Designing an antibody against a DUF2188 domain

A tryptophan sits on a loop just past a helix in our target, a DUF2188 domain-containing protein from Streptomycetaceae. With a phenylalanine from that helix, it forms an aromatic patch beside a set of strands.

Target sequence: MTQFETVAPTEAHPTRDEYVVERDLGDGRWVVDSISPAPIPEQAATDAASFIGAWPDHDAAYRIVRRTITSTVIAVHPNPKENQA

Starting antibody Fv: VH: QVQLQESGPGLVKPSETLSLTCTVSGYSSSKNTMWGWIRQPPGKGLEWIGSIFDNGLTYYNPSLKTRVTISVDTSKNQFSLKLSSVTAADTAVYYCARVSQLRSSSSKHYYRALDIWGQGTMVTVSS VL: QSALTQPPSASGSPGQSVTISCTGTSSDVGYYLSVSWYQQHPGKAPKLMIYEVSDRPSGVPDRFSGSKSGNTASLTVSGLQAEDEADYYCSSLGNYYGWVFGGGTKLTVL

The two are predicted to dock like this:
């Protein structure tokens, strides 16, 4: 009753994309500049361009990264069974 | 020597609009600067409300976006917060703060942090 | 519920070291890239102590140090003093170029 049980994989939530802005720091590393769960890349790009224009960072470049999120059920904790006595 | 001071009514009735002003002193930068509003309900943690650049560009916490307006008046060295349709859940200490772009010592990273805060003003939402 | 998890309390005796943790989820990249720490004494505004995981603003003593391992950032206060008794908040970049704060840790000096 208290143990998680492995189940056949099933989709838990629809697959979705989100878009984030990353900043290059001049050493080959890229870091997230903002958490921006924009549903389309044009929104992320518009928000980033406005921010960059207001507060430029001359040592950095920026990029838009698409993250694809899949959600799969892999285990279930059985619901305490209704009394069957 | 930048200093920030919040001002506004300490008591607001439910369903009305909370309105605060932050007055900035000791500041004369010619570059665009970013300012923020943060609140803290009694005995609870900090919540970012929104931010504004001197040029008027604004960013809001999505949980508050439909009720919040932040504006700036650079001729008075002031920026303001309006929060509409308030309830008891909006009772908090409200802080204004300066956002600075700080350089990382370990890389060329720039990090945004709230480096100068006002003293805070308590706003109570009550009949 | 904060997206950054801190223990509600921590304690130590004068002269000891105390470490306060701040843990984000691995699926939310902002939680572990740029962590700041704020100190807040009762009735006072927060003060920035650490930014970008481990950097100190001018005027913050080096007995305040920060680090990060995986999805967890840490603030260590060494040589603990009575005036270090305060609430400590971590923060990270959040939605729409804003900030997410942890729930805070009350540090008690015994």
């Amino acid at each position: 009753m208290t143990q998680f049980e492995t189940v056949a994989p099933t989709e838990a939530h629809p697959t979705r994309d989100e878009y984030v802005v990353e900043r290059d720091l001049g050493d080959g590393r890229w870091v997230v500049d903002s958490i921006s769960p924009a549903p389309i890349p044009e929104q992320a790009a518009t928000d980033a361009a406005s921010f960059i224009g207001a507060w430029p960072d001359h040592d950095a470049a920026y990029r838009i990264v698409r993250r694809t999120i899949t959600s799969t059920v892999i285990a279930v904790h059985p619901n305490p069974k209704e009394n069957q006595a | 020597q930048v200093q920030l001071q919040e001002s506004g009514p300490g008591l607001v009735k439910p369903s009305e609009t909370l309105s605060l002003t932050c007055t900035v002193s000791g500041y004369s930068s010619s570059k665009n600067t970013m300012w923020g509003w943060i609140r803290q309900p009694p005995g609870k943690g900090l919540e970012w409300i929104g931010s504004i650049f001197d040029n008027g560009l604004t960013y809001y916490n999505p949980s508050l976006k439909t009720r919040v307006t932040i504006s700036v008046d650079t001729s008075k060295n002031q920026f303001s917060l309006k929060l509409s349709s308030v309830t008891a859940a909006d009772t908090a200490v409200y802080y204004c703060a300066r956002v600075s772009q700080l350089r990382s010592s370990s890389s060329k990273h720039y990090y945004r942090a709230l480096d100068i805060w006002g003293q805070g003003t308590m706003v109570t939402v009550s009949s | 519920q904060s997206a950054l998890t801190q223990p509600p309390s921590a304690s130590g005796s004068p002269g000891q070291s105390v470490t306060i943790s701040c843990t984000g989820t691995s699926s939310d990249v902002g939680y572990y890239l740029s962590v700041s720490w704020y100190q807040q004494h009762p009735g006072k505004a927060p003060k920035l102590m650490i930014y970008e995981v481990s950097d100190r603003p001018s005027g913050v003593p080096d007995r305040f140090s920060g680090s990060k391992s995986g999805n967890t950032a840490s603030l260590t206060v060494s040589g603990l003093q009575a005036e270090d008794e305060a609430d400590y908040y971590c923060s990270s970049l959040g939605n729409y170029y804003g900030w997410v704060f942890g729930g805070g840790t009350k540090l008690t000096v015994l």

Every structure and outcome here reflects a computer prediction of the interface, and none is a laboratory measurement. Numbering runs sequentially along each chain. Binder residues are marked heavy or light, and unmarked residues belong to the target.

At the start, heavy M34, F53 and R112 lie against F51 and W55, while the light chain reaches V31, S34, P37 and the helix. Each variant is compared with the baseline, the best design so far.

Swapping in heavy R103K and heavy S106D is predicted to leave the complex about as stable as before. In CDR-H3, the lysine drops the arginine's salt bridge to D59, and heavy 106 has no steady contact either way. Heavy K31 gains a salt bridge to D57, perhaps offsetting the loss. The baseline stays.

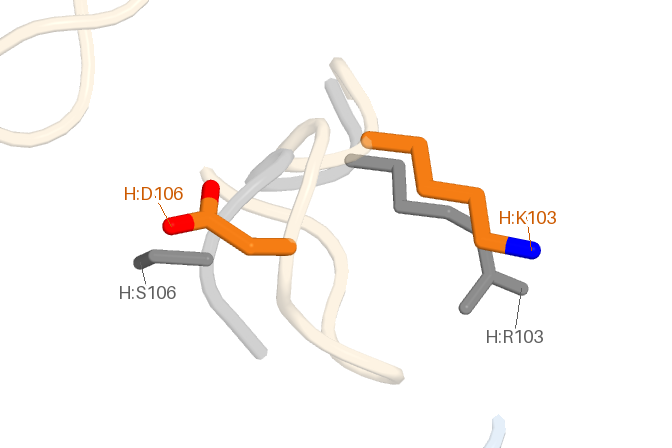
Heavy R103K and S106D, with the old binder laid onto the new pose, old side chains in gray and new in orange; target residues, blue in these close-ups, are too distant to appear. Each close-up shows one of several predicted models, with close polar atoms joined by dashes; a bond that most other predictions lack is treated as absent in the text.

With heavy Y59F and heavy Q101R, binding would probably improve. Without its hydroxyl, the CDR-H2 ring at heavy 59 keeps F51 and also touches D47. The CDR-H3 arginine rests on W55 as the glutamine did, but adds hydrogen bonds to the backbone of W55 and P56, a natural role for a long hydrogen-bond donor. Light Y96 also engages S34 and P37, while heavy R103 releases D59. Either swap could be responsible, and both enter the baseline.

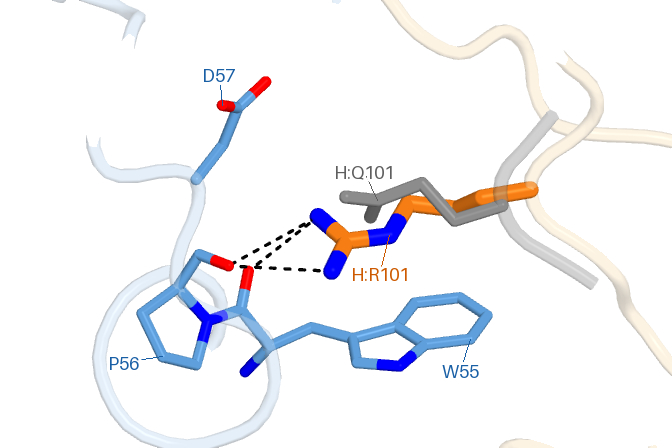
Heavy Q101R beside target W55, P56 and D57.

The light Y97P swap decreases predicted affinity. This CDR-L3 tyrosine lies across D33, S34 and F51, linking strand to helix, and its backbone hydrogen-bonds to S34. Proline keeps only F51, and neighboring light N95 and Y96 lose their hold on P37. Its small ring and constrained backbone probably unsettle the loop, and the swap is dropped.

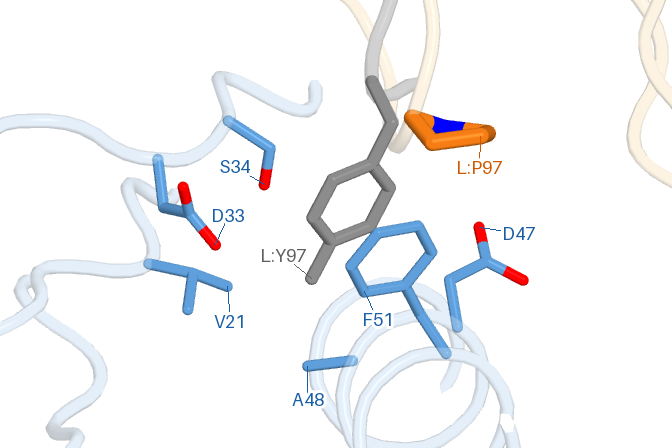
Light Y97P with target D33, S34, F51 and their neighbors.

Computationally, the variant carrying light N95Y binds comparably to the baseline. The tyrosine keeps the asparagine's contact with P37 and adds I35. Extra contact at this part of CDR-L3 brings no evident benefit, so the asparagine stays.

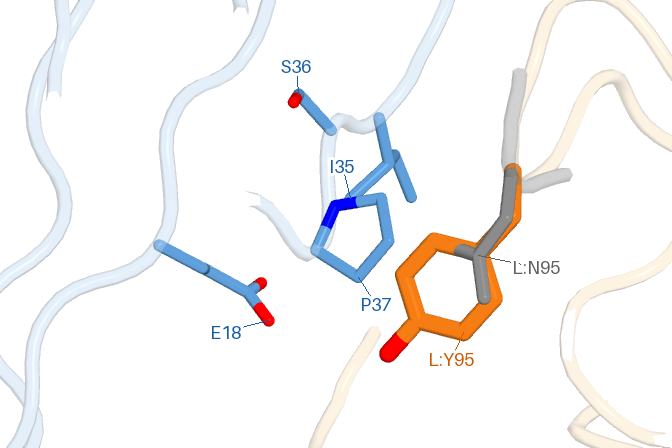
Light N95Y near target I35, S36 and P37.

Together, heavy F53T, heavy Y110A and light N95S greatly destabilize the modelled complex. In the baseline, heavy F53 in CDR-H2 nestles against F51, A54 and W55, the backbone of heavy Y110 bonds to R23, and light N95 touches P37. All these side chains shrink, and the variant cannot be placed reliably on the target. We cannot divide the blame, and none is kept.

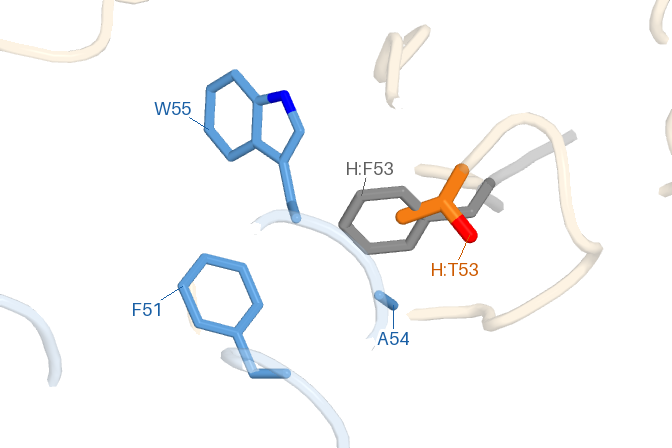
Heavy F53T with target F51, A54 and W55.

Heavy H109M would probably compromise binding. The CDR-H3 histidine touches D24, L25 and A60 and hydrogen-bonds to the D24 backbone. Methionine retains L25 and A60 but has no polar ring to supply that bond. Backbone bonds involving W55 and I35 also disappear elsewhere. Hydrophobic contact alone seems insufficient here, so histidine remains.

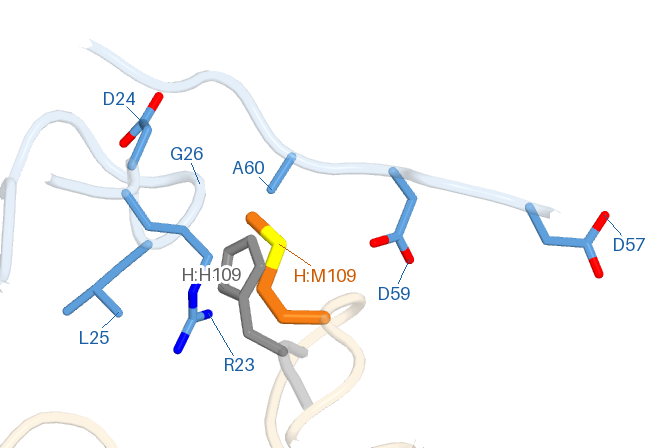
Heavy H109M among target D24, L25, D59 and A60.

Heavy N32Y lowers the predicted affinity. In CDR-H1, the small asparagine hydrogen-bonds to the backbone of A54, at the end of the helix. Tyrosine gives this up and leans on W55, and the binder shifts, losing backbone bonds to R23 and I35 while gaining polar contacts elsewhere. The ring may be too bulky for the original fit. It is not adopted.

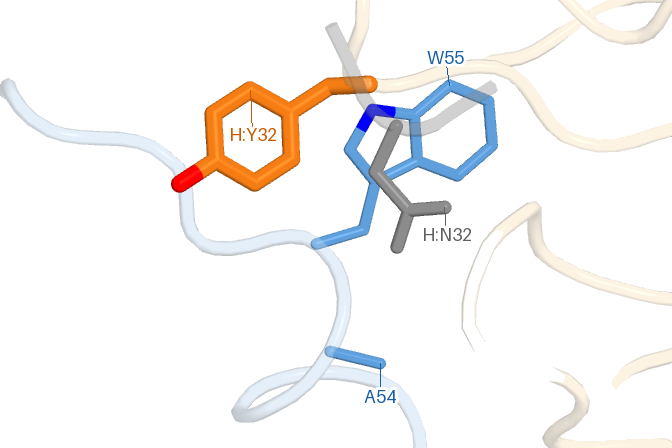
Heavy N32Y by target A54 and W55, with the old binder laid onto the new pose.

In the prediction, light Y97V compares unfavorably with the baseline. Like proline, valine touches F51 but misses D33 and S34, and here the whole binder moves. Valine has an ordinary backbone, so the shared problem is probably the missing reach of the tyrosine, which stays.

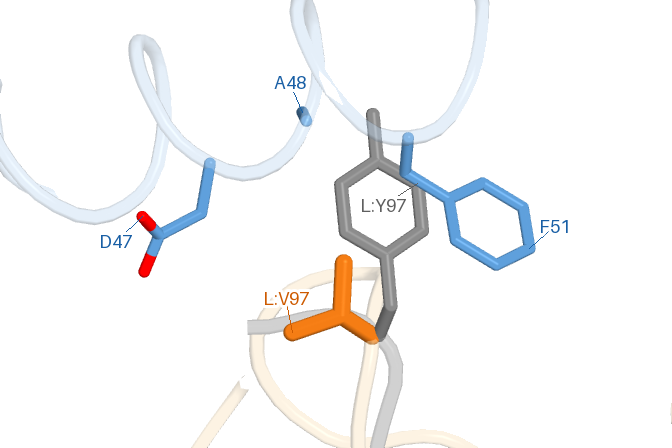
Light Y97V near target D47, A48 and F51, with the old binder laid onto the new pose.

Light Y97N is computed to destabilize the complex severely. No dependable binding arrangement emerges, so there are no new contacts to inspect. A small polar amide apparently cannot replace a broad ring between the strand and F51, and the baseline holds.

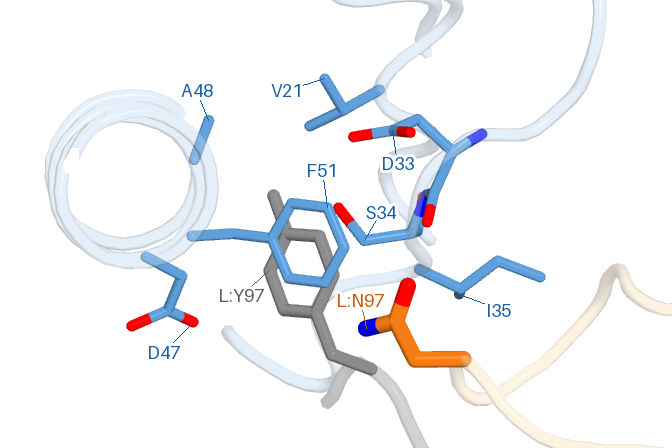
Light Y97N with target D33, S34, F51 and surrounding residues.

With heavy R101Y and light L33Y, binding would likely suffer. The heavy-chain tyrosine touches W55 and H58 and hydrogen-bonds to Y62, but forfeits the arginine's bonds to the W55 and P56 backbone. In CDR-L1, the new tyrosine only grazes V31, where leucine made firm contact. CDR-L3 also loosens from D33, I35 and P37. Either swap might be responsible, and the pair is set aside.

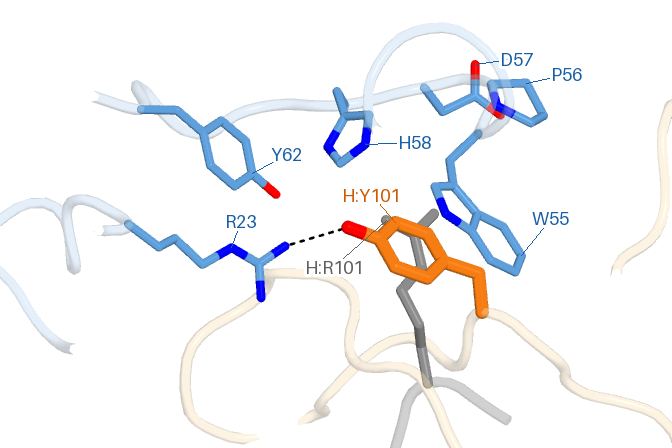
Heavy R101Y with target W55, P56, H58 and Y62.

Heavy F53Y combined with heavy Y111M sharply decreases predicted affinity. One swap adds a hydroxyl at the aromatic patch, and the other removes a CDR-H3 ring that only brushes L25. The prediction settles on no trustworthy placement, and neither swap is kept.

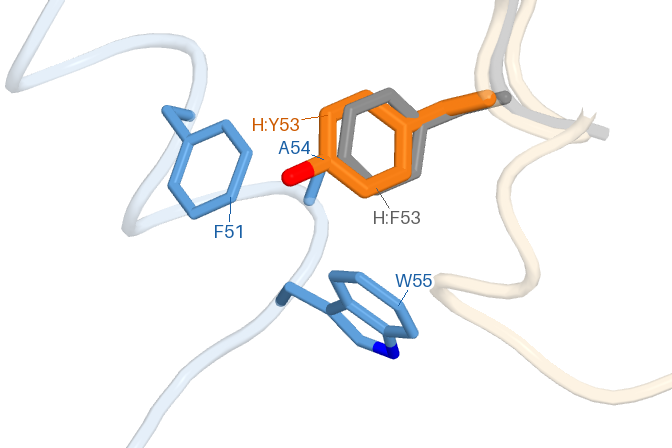
Heavy F53Y by target F51, A54 and W55, with the variant laid onto the baseline's pose.

Heavy F53Y alone binds far less favorably than the baseline in the computation, again without a reliable placement. This swap is therefore enough to account for the previous result. Phenylalanine probably fits so closely against F51, A54 and W55 that a hydroxyl finds neither room nor a partner. It is discarded.

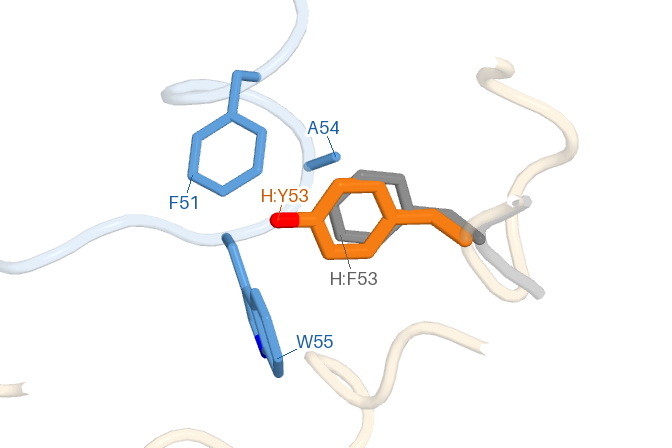
The single swap heavy F53Y at target F51, A54 and W55, laid onto the baseline's pose.

Light L93I is predicted to stabilize the complex. Leucine at this CDR-L3 position touches D33, and isoleucine touches V32 as well, while heavy Y111 gains contact with V31. The two side chains are the same size, so branching nearer the backbone probably fits this strand better. This variant becomes the baseline.

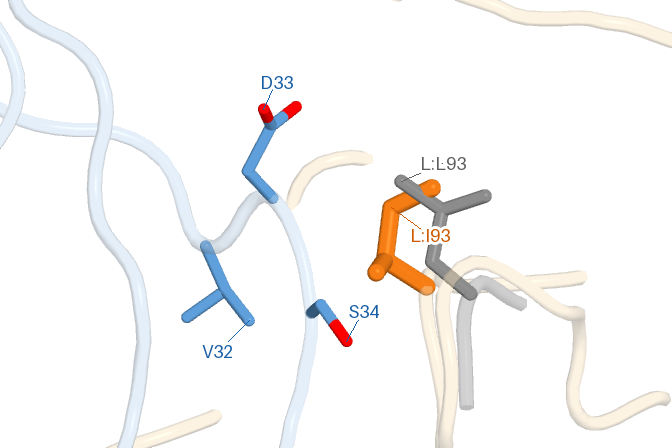
Light L93I against target V32, D33 and S34.

Heavy F53W, heavy F59Y and heavy Y111E would probably compromise binding badly. They enlarge the ring at the aromatic patch, restore a hydroxyl near D47 and F51, and put a charge where tyrosine met hydrophobic L25 and V31. No credible arrangement results. Crowding at heavy 53 would fit the earlier results, but it is not isolated here. None is retained.

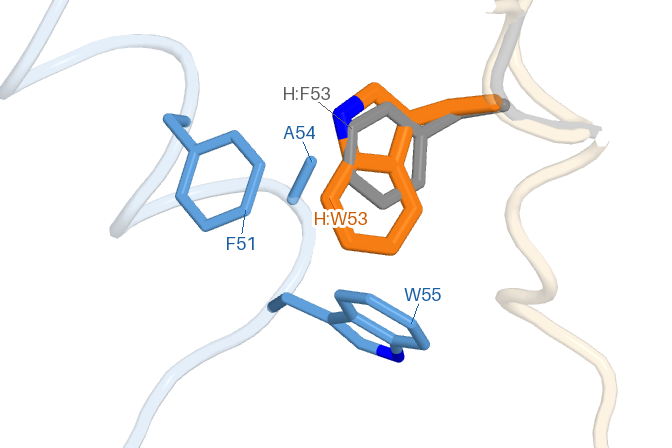
Heavy F53W with target F51, A54 and W55, laid onto the baseline's pose.

Heavy Y111F, light Y32R and light L33Y increase the predicted affinity. Heavy F111 keeps L25 but gives up V31. Light 32 trades contact with R29 for a backbone-to-backbone hydrogen bond with V32, despite bringing its positive charge near R63. Light 33, without a steady contact in this baseline, now lies against V32 and I35 and hydrogen-bonds to R67, which suits tyrosine's nonpolar ring and polar tip. Light L33Y made none of these contacts when paired with heavy R101Y, so its surroundings seem to matter. No swap earns the credit alone, and all three join the baseline.

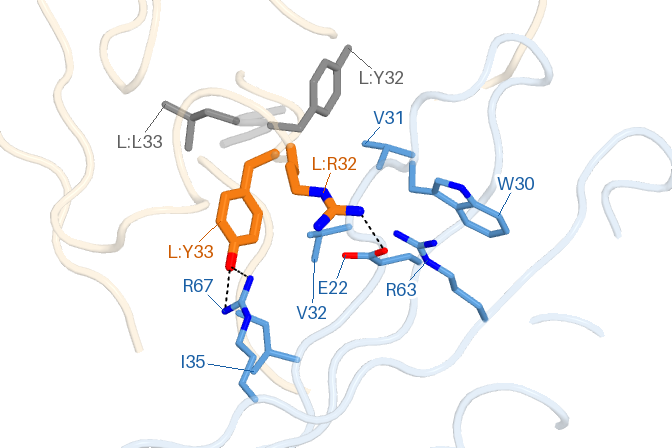
Light Y32R and L33Y with target V32, I35, R63 and R67.

The variant with heavy F111Y, light I93Y and light Y97N is computed to bind much less favorably than the baseline, and has no well-defined placement. It restores a hydroxyl by L25, adds bulk against V32 and D33, and removes the ring linking strand to helix. Light Y97N was very damaging on its own, so this says little about the other two. The baseline is unchanged.

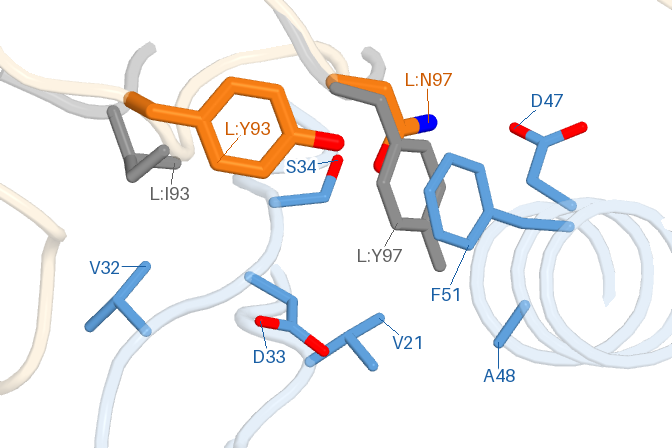
Light Y97N and I93Y near target V32, D33, S34 and F51, laid onto the baseline's pose.

Heavy V99E, heavy F111L and light Y33F strongly destabilize the predicted complex. Glutamate still touches W55, but brings a charge to a spot that valine kept nonpolar. Heavy L111 loses L25 and only skims V31. Light F33 has no hydroxyl for R67 and also leaves V32 and I35. Heavy R101 trades its bond to P56 for a salt bridge with D33, close to the like charge of R23. Any of the swaps may contribute, and all are dropped.

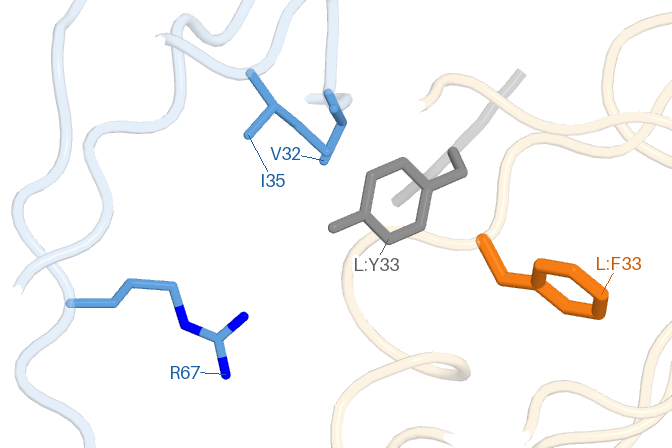
Light Y33F with target V32, I35 and R67.

With heavy F53T, heavy L57W and heavy V99Y, binding would probably be far weaker. The ring against F51, A54 and W55 goes, while large rings replace the leucine at S50 and the valine at W55. No convincing placement remains, so the individual effects are unclear, and the baseline stands.

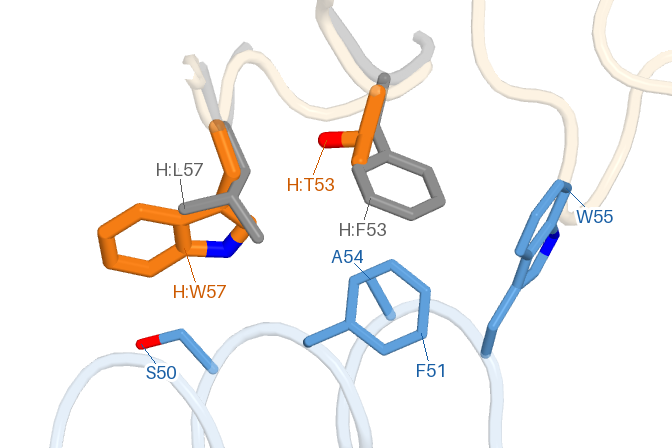
Heavy L57W and F53T by target S50, F51, A54 and W55, laid onto the baseline's pose.

The best design carries heavy Y59F, Q101R and Y111F with light Y32R, L33Y and L93I. It is predicted to bind far better than the start, although confidence in its interface is only moderate.

Final design: VH: QVQLQESGPGLVKPSETLSLTCTVSGYSSSKNTMWGWIRQPPGKGLEWIGSIFDNGLTFYNPSLKTRVTISVDTSKNQFSLKLSSVTAADTAVYYCARVSRLRSSSSKHYFRALDIWGQGTMVTVSS VL: QSALTQPPSASGSPGQSVTISCTGTSSDVGYRYSVSWYQQHPGKAPKLMIYEVSDRPSGVPDRFSGSKSGNTASLTVSGLQAEDEADYYCSSIGNYYGWVFGGGTKLTVL

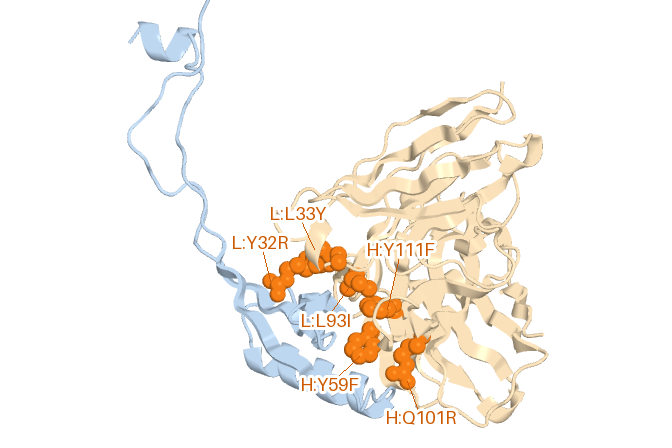
The final complex, with the target pale blue, the binder pale orange and side chains that differ from the start as orange spheres.

The predictions favor a close, largely nonpolar fit around F51 and W55. Keep phenylalanine at heavy 53, where even an added hydroxyl is costly, and tyrosine at light 97 to span F51 and the strand at D33 and S34. Heavy M34, F59, V99 and R112 complete this patch, though none is tested alone.

Around it, the favored side chains hydrogen-bond to the target's backbone: a small asparagine at heavy 32, arginine at heavy 101 and histidine at heavy 109. Along the strand, the predictions prefer isoleucine at light 93. With less certainty, because they arrive together, they favor tyrosine at light 33 reaching R67, arginine at light 32 and phenylalanine at heavy 111 against L25. The salt bridge to D59 looks dispensable, and light 95 tolerates a larger residue. Avoid shrinking light 97, adding bulk at heavy 32, or trading polar anchors for nonpolar contact, and be wary of placing charges against W55 or L25.